# Minibinder variants against an SH3b domain-containing protein

The target is an SH3b domain-containing protein from Pseudomonadota.

Target sequence: MKARAAFAILAALAAPALAAEFRTIGEAPAVLYDAPSVKSDRVFVASRFYPLEVLVKLDAWTKVRDANGEVAWVENRLLGDRRTVLVTVPLADVRATPSVQAPLVFEAYKQVLLEVLEAPASDWVKVRHRDGQQGFIRVAHVWGL

Starting binder sequence: PPRRIEELPIKFRLTGDDEGVPPDQVDEFLQLPAEFLALGDNYDPDDVRAIVRRAERLRDRSDNPRFRRAIQRFIDLLRRLFL

Here is the predicted structure of the unmutated complex.
């Protein structure tokens, strides 16, 4: 009886970690800073819709991490509501249906941004490129989910 | 065959290359990547050439060798990929 209670407590402690939270740069390119102040050092400029992992939220600023693990601060007013992903493999296949046997629709080089059209299902996510083409890409080949 | 899509660049780093650079030159340089990124996928090559010419003028005015090399890397990237 006590051993079963101990196993139950241990299983609760092994609960899976929460999923990462992502935001994107809004409609215009944004400057990111090394502190939550426009008087601090500028560290990089990111394109519209660039995906960022949320680390810390303040009233006017968000601390973020990019696809390379670089950390910076962005003003909240510069973040948008679109969901995007960034291709992380040298060349990613985007297919007509969520299957490795499905016809290719297009291929995307590393660093291509794709809008997420539907929540991921299994190993695949439905995406659209800004040129209008859309299809399914492997979750393992993108960053931003 | 399916189209292969490439979108570069989508981020420009500046940290470390601006040590000892007048702040107005840093501000001027920062505008160039932002203006390029704002052009989108329907850009006119002449707009890219104009950004390159502004970068070249800034590079030529800078006394800082590291900053000049940073500007030159930006110029070279745009010429290779978009011109």
């Amino acid at each position: 009886m006590k051993a079963r209670a101990a196993f139950a407590i241990l299983a609760a402690l092994a609960a899976p970690a929460l999923a990462a939270e992502f935001r994107t740069i809004g409609e215009a390119p944004a400057v990111l800073y090394d502190a939550p102040s426009v008087k601090s050092d500028r560290v990089f400029v990111a394109s519209r819709f660039y995906p960022l992992e949320v680390l810390v939220k303040l009233d006017a600023w968000t601390k973020v991490r990019d696809a390379n693990g670089e950390v910076a601060w962005v003003e909240n007013r510069l973040l948008g509501d679109r969901r995007t992903v960034l291709v992380t493999v040298p060349l990613a296949d985007v297919r007509a249906t969520p299957s490795v046997q499905a016809p290719l629709v297009f291929e995307a080089y590393k660093q291509v941004l794709l809008e997420v059209l539907e929540a991921p299902a299994s190993d695949w996510v439905k995406v659209r490129h800004r040129d209008g083409q859309q299809g399914f890409i492997r979750v393992a080949h993108v960053w931003g989910l | 065959p399916p189209r292969r899509i490439e979108e570069l660049p989508i981020k420009f780093r500046l940290t470390g290359d601006d040590e000892g650079v007048p702040p107005d030159q840093v501000d001027e340089f920062l505008q160039l990547p932002a203006e390029f990124l704002a052009l989108g996928d329907n850009y006119d090559p002449d707009d890219v050439r104009a950004i390159v010419r502004r970068a070249e003028r800034l590079r030529d005015r800078s006394d800082n060798p590291r900053f000049r090399r940073a500007i030159q890397r930006f110029i070279d990237l745009l010429r290779r990929l978009f011109l």

All structures and binding changes here are computed predictions, unconfirmed by experiment.

## 1. What does p.Glu7Pro do to the starting binder?

Predicted binding is about the same, so the starting design remains the incumbent. Binder Glu7, in a loop, hydrogen-bonds to target His129 and the Leu113 backbone and forms a salt bridge with Arg130. Proline gives these up, keeps the packing against target Val112 and adds Gln111, which may offset the loss.

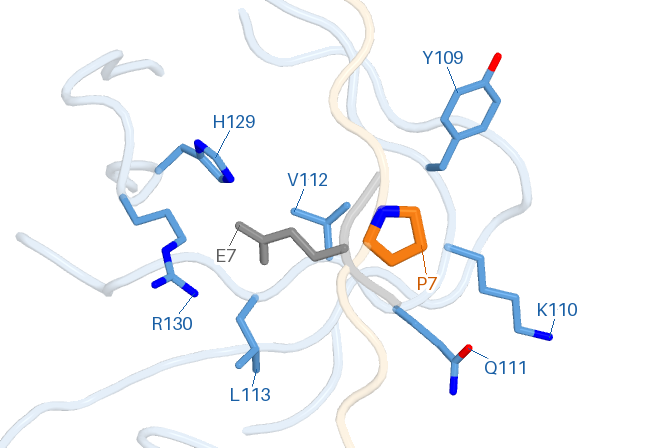
The p.Glu7Pro swap, with the old side chain gray, the new one orange and target residues, including Gln111, Val112, His129 and Arg130, blue. The close-ups each come from a single predicted structure, whose polar contacts are dashed; the description keeps to bonds found in a majority of the models.

## 2. How does p.Leu37Ile fare?

It underperforms the incumbent in silico. Leu37, on the binder's first helix, rests against target Pro29, Val45 and Ser47. Isoleucine branches closer to the backbone and may fit this patch less well, though the mutant yields no reliable pose to check.

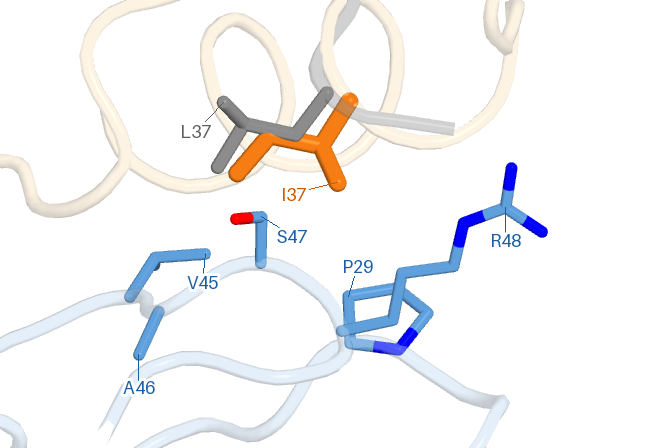
The p.Leu37Ile swap beside target Pro29, Val45 and Ser47.

## 3. What happens with p.Lys11Arg?

The swap is predicted to weaken binding. Lys11, on the binder's strand, lies against target Phe44 and Tyr50 and forms salt bridges with Asp66 and Glu70. Arginine keeps the charge, so its bulkier tip may be the difficulty, but its placement is uncertain.

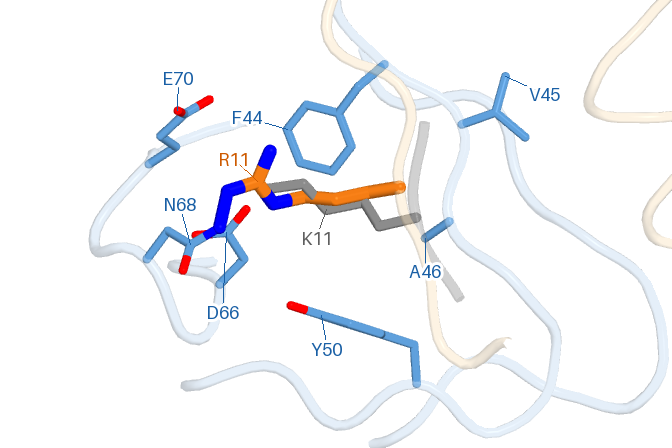
The p.Lys11Arg swap among target Phe44, Tyr50, Asp66 and Glu70.

## 4. What is the effect of p.Asp41Asn?

The calculation strongly disfavors it. Binder Asp41, in a loop, packs against target Arg130 and pairs with its charge. A neutral amide cannot form that salt bridge, which may matter in this design, although the mutant cannot be placed with confidence.

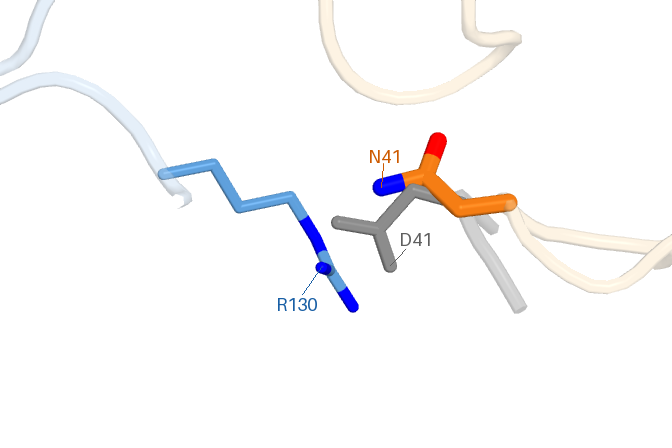
The p.Asp41Asn swap beside target Arg130.

## 5. What do p.Ile10Leu and p.Leu14Trp do together?

They leave predicted binding essentially unchanged and are not kept. Both binder positions retain their backbone hydrogen bonds, to target Ser47 and Val43 respectively, but Leu10 lacks isoleucine's packing against target Tyr50, Leu86, Gln111 and Leu113. The pose shifts, and binder residues 2 to 4 lose some contacts while Glu6 gains a possibly compensating salt bridge to target Arg48.

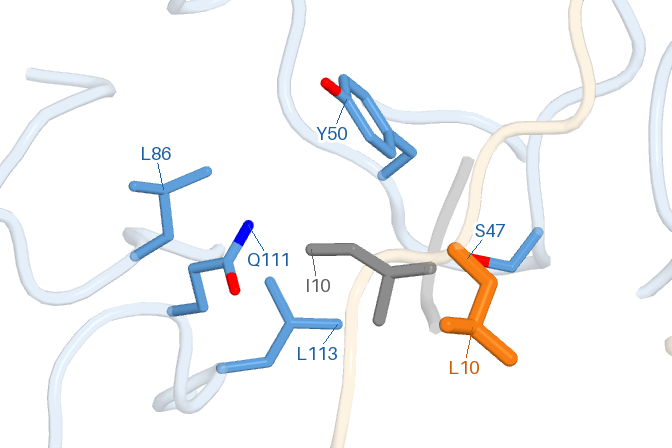
The p.Ile10Leu swap among target Ser47, Tyr50, Leu86 and Leu113.

## 6. How about p.Ile10Val with p.Phe12Val?

This mutant is less likely to bind, by the model. Binder Ile10 and Phe12 pair backbone to backbone with target Ser47 and Val45. Smaller side chains may support that stretch less well, but no dependable structure emerges, and neither swap can be blamed alone.

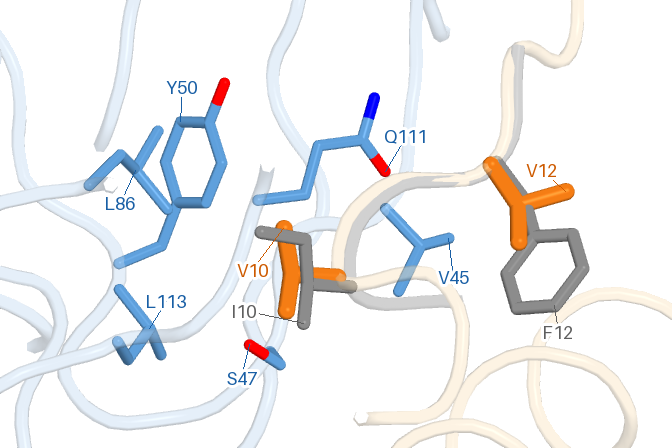
The p.Ile10Val and p.Phe12Val swaps near target Val45, Ser47 and Tyr50.

## 7. Where does p.Ile10Gln rank?

It comes out level with the incumbent in silico and is set aside. Binder Gln10 keeps the backbone bond to target Ser47 and still touches Tyr50 and Leu113. An added hydrogen bond to Ser47 may make up for lost packing against target Leu86 and Gln111.

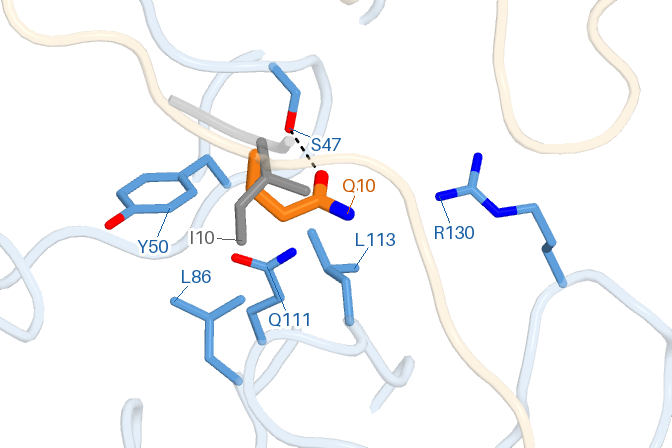
The p.Ile10Gln swap near target Ser47, Tyr50 and Leu113.

## 8. What comes of p.Ala34Thr?

It is predicted to boost binding, and the mutant becomes the incumbent. Alanine and threonine alike only graze target Pro29 and Val45 from the binder's first helix, so local contacts do not explain the gain. The pose shifts, giving binder Glu6 salt bridges to target Arg48 and Arg130 while binder residues 2 to 4 lose some contacts.

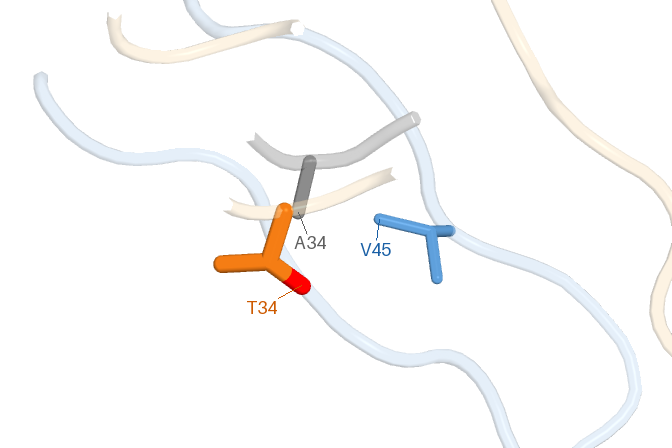
The p.Ala34Thr swap beside target Val45.

## 9. How does p.Lys11Arg behave with Thr34 in place?

The calculation disfavors it again. Binder Lys11 now nestles against target Phe44, Ala46, Tyr50 and Asp66, still bridging to Asp66 and Glu70. The arginine mutant has no trustworthy pose, but the repeated result suggests that this site selects for shape as well as charge.

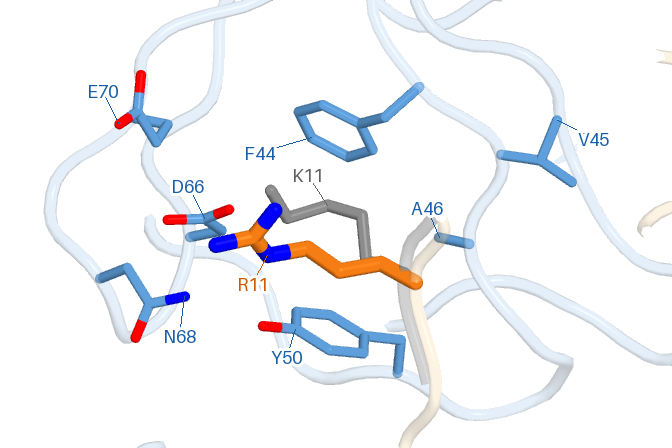
The p.Lys11Arg swap among target Phe44, Ala46, Tyr50, Asp66 and Glu70.

## 10. What does p.Glu7Asp change?

It is predicted to diminish binding. Binder Asp7 keeps glutamate's hydrogen bonds to target Leu113 and His129, but the shorter side chain no longer packs against Val112 and His129. Binder Lys11 and Leu14 also lose touch with target Tyr50 and Phe44, so looser packing is a plausible cause.

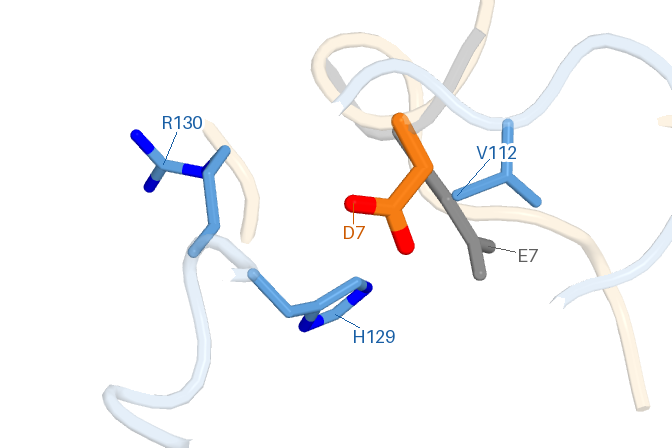
The p.Glu7Asp swap near target Val112, His129 and Arg130.

## 11. And p.Glu7Trp?

This mutant underperforms in silico. Binder Trp7 spreads over target Phe49, Arg82, Leu113, Glu115 and Arg130 but makes none of glutamate's hydrogen bonds, and binder Glu6 loses its salt bridges. The broader packing apparently does not repay those losses.

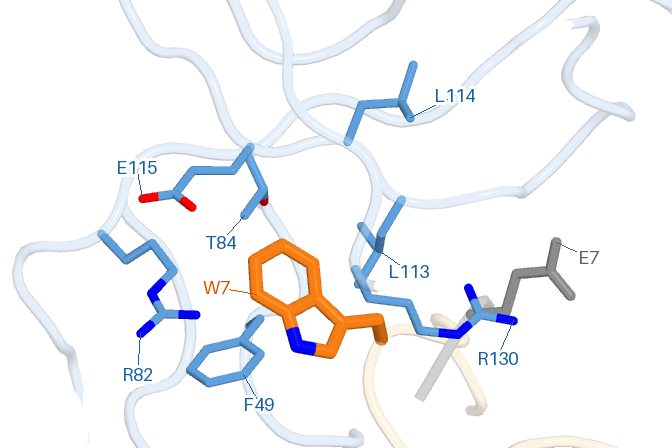
The p.Glu7Trp swap among target Phe49, Arg82, Leu113, Glu115 and Arg130.

## 12. How does p.Glu7Arg compare?

By the model, it is less likely to bind than the incumbent. Binder Glu7 sits against target Val112 and His129, and a positive replacement might be repelled by nearby target Arg130. That remains a guess, since the mutant's binding mode is unresolved.

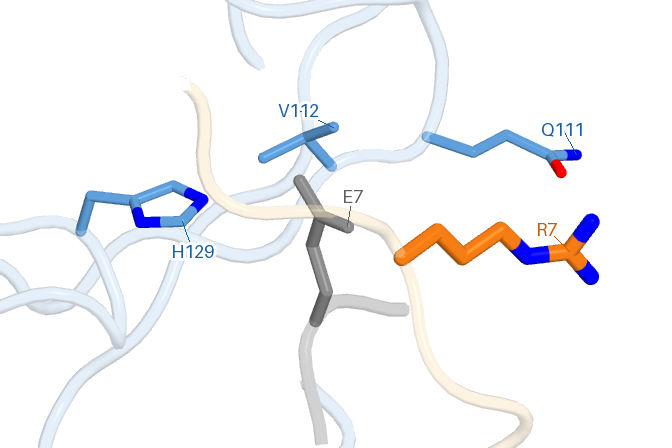
The p.Glu7Arg mutant laid onto the earlier design's pose, near target Gln111, Val112 and His129.

## 13. What follows from p.Ile10Glu?

Weaker binding is predicted. Binder Glu10 keeps the backbone bonds to target Ser47 and adds packing against Tyr50 and Leu113 and a salt bridge to Arg130. However, the pose shifts and binder Glu6 loses its bridges to target Arg48 and Arg130. The contacts give no clear explanation, though partly burying a charge may be costly.

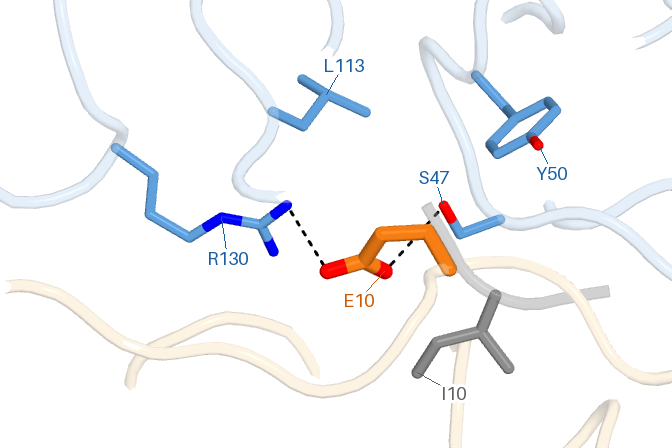
The p.Ile10Glu swap among target Ser47, Tyr50, Leu113 and Arg130.

## 14. What happens when p.Glu7Pro joins p.Leu30Ile?

The pair outperforms the incumbent by a wide margin in silico, and both swaps are carried forward. Binder Pro7 trades glutamate's hydrogen bonds for a seat against target Gln111 and Val112, and may stiffen the loop. On the helix, Ile30 keeps leucine's contact with target Arg42 but loses Val31.

The pose shifts, restoring contacts of binder Pro2, Arg3 and Arg4 with target Leu104, Glu107 and Leu91, while binder Glu6 loses its salt bridges. Proline alone was neutral in the starting design, but neither swap is tested singly alongside Thr34, so the credit stays with the pair.

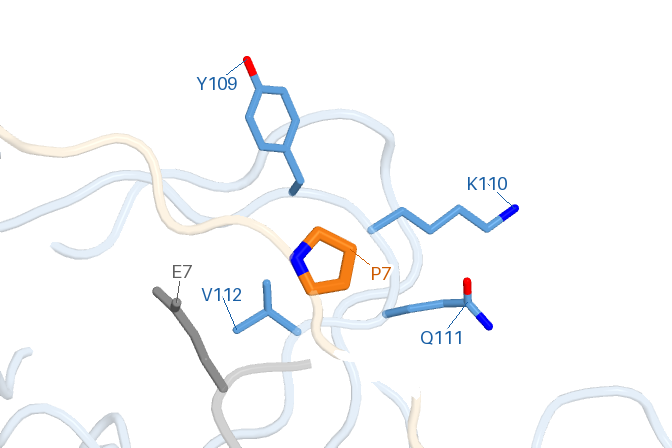
The p.Glu7Pro swap near target Tyr109, Gln111 and Val112, with the old binder laid onto the new pose.

## 15. What does the model make of p.Pro33Lys?

It is predicted to strengthen binding greatly, and this mutant takes over as incumbent. Binder Pro33 has no consistent target contact, and lysine only brushes target Val45. Binder Phe12 and Thr34 now settle against target Val45 and Pro29, while Ile10 leaves target Leu86. Proline disrupts helical hydrogen bonding, so the gain may come from a more regular first helix.

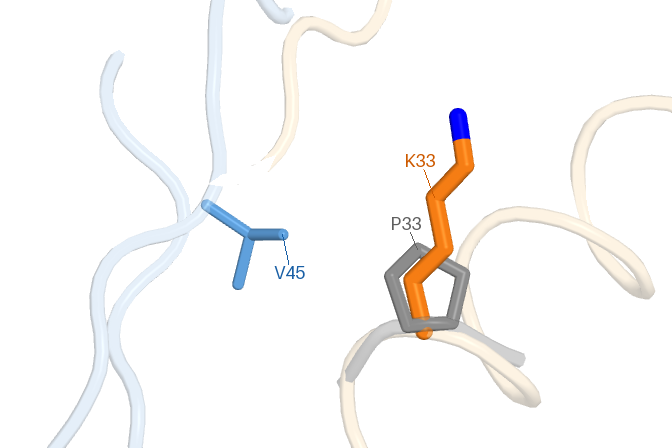
The p.Pro33Lys swap beside target Val45.

## 16. How do p.Ile5Tyr and p.Asp41Gln fare together?

The calculation shows no real preference, so the incumbent stays. Binder Tyr5 preserves isoleucine's packing against target Phe106, Val112 and His129, reaches Asp131 and hydrogen-bonds to Gln133. Binder Gln41 still touches target Arg130 but loses the salt bridge and backbone hydrogen bond. The swaps may cancel, or each may matter little.

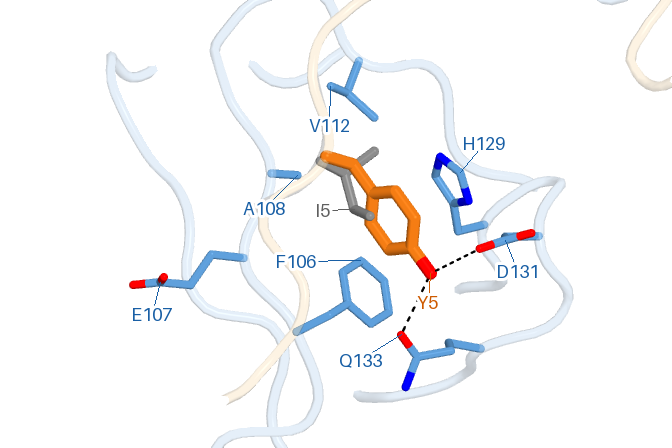
The p.Ile5Tyr swap among target Phe106, Val112, His129, Asp131 and Gln133.

## 17. What does p.Asp41Asn do in this background?

Predicted binding holds steady, and the swap is not adopted. Binder Asn41 loses the salt bridge to target Arg130 but keeps the packing and a backbone hydrogen bond to it. The same swap was strongly disfavored in the starting design, which suggests that the interface now depends less on this charge pair.

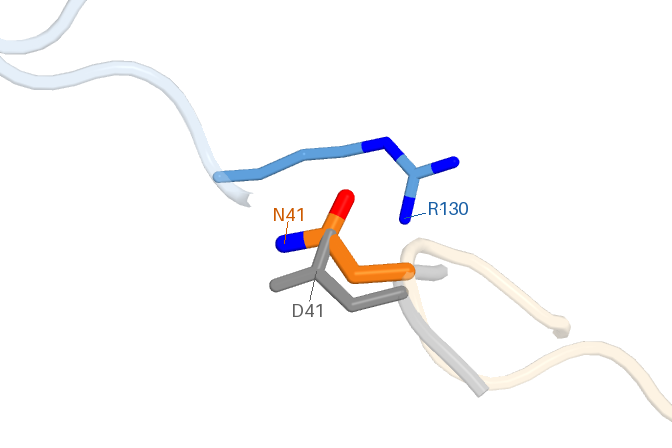
The p.Asp41Asn swap next to target Arg130.

## Which design ranks highest?

Mutant 15, carrying p.Glu7Pro, p.Leu30Ile, p.Pro33Lys and p.Ala34Thr, far outperforms the start in silico and has a confidently modelled interface.

Final binder sequence: PPRRIEPLPIKFRLTGDDEGVPPDQVDEFIQLKTEFLALGDNYDPDDVRAIVRRAERLRDRSDNPRFRRAIQRFIDLLRRLFL

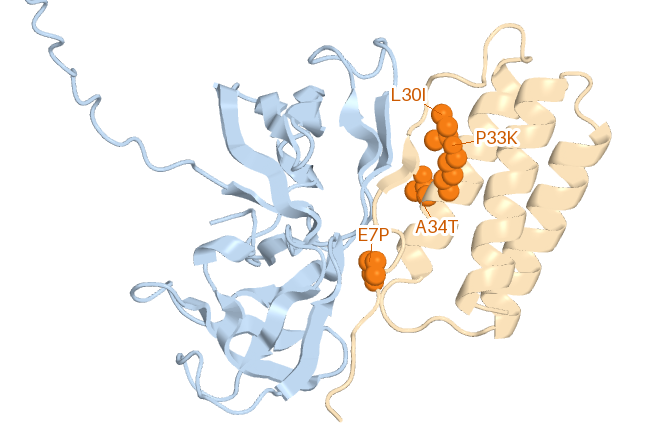
The whole final complex, with the target pale blue, the binder pale orange and side chains that differ from the start as orange spheres.

## What does this target want from a binder?

The predictions favor backbone pairing along two stretches: binder Arg3 and Ile5 with target Glu107 and Tyr109, and binder Ile10, Phe12 and Leu14 with target Ser47, Val45 and Val43. Around these, they favor a large hydrophobic side chain at binder position 5, lysine at 11 between the target's aromatic and acidic residues, and leucine at 37 against target Pro29 and Val45. Binder Asp27 and Asp41 pair with target Arg42 and Arg130, and aspartate is the safer choice at 41, though its charge appears dispensable in the best design.

On the binder's first helix, the model prefers threonine at 34 and lysine over proline at 33, although neither touches the target much. It also favors Ile30 together with the loop's Pro7. Position 10 tolerates glutamine, or leucine alongside Trp14.

In the backgrounds tried, the predictions argue against aspartate, tryptophan or arginine at binder position 7, glutamate at 10, paired valines at 10 and 12, arginine at 11 and isoleucine at 37.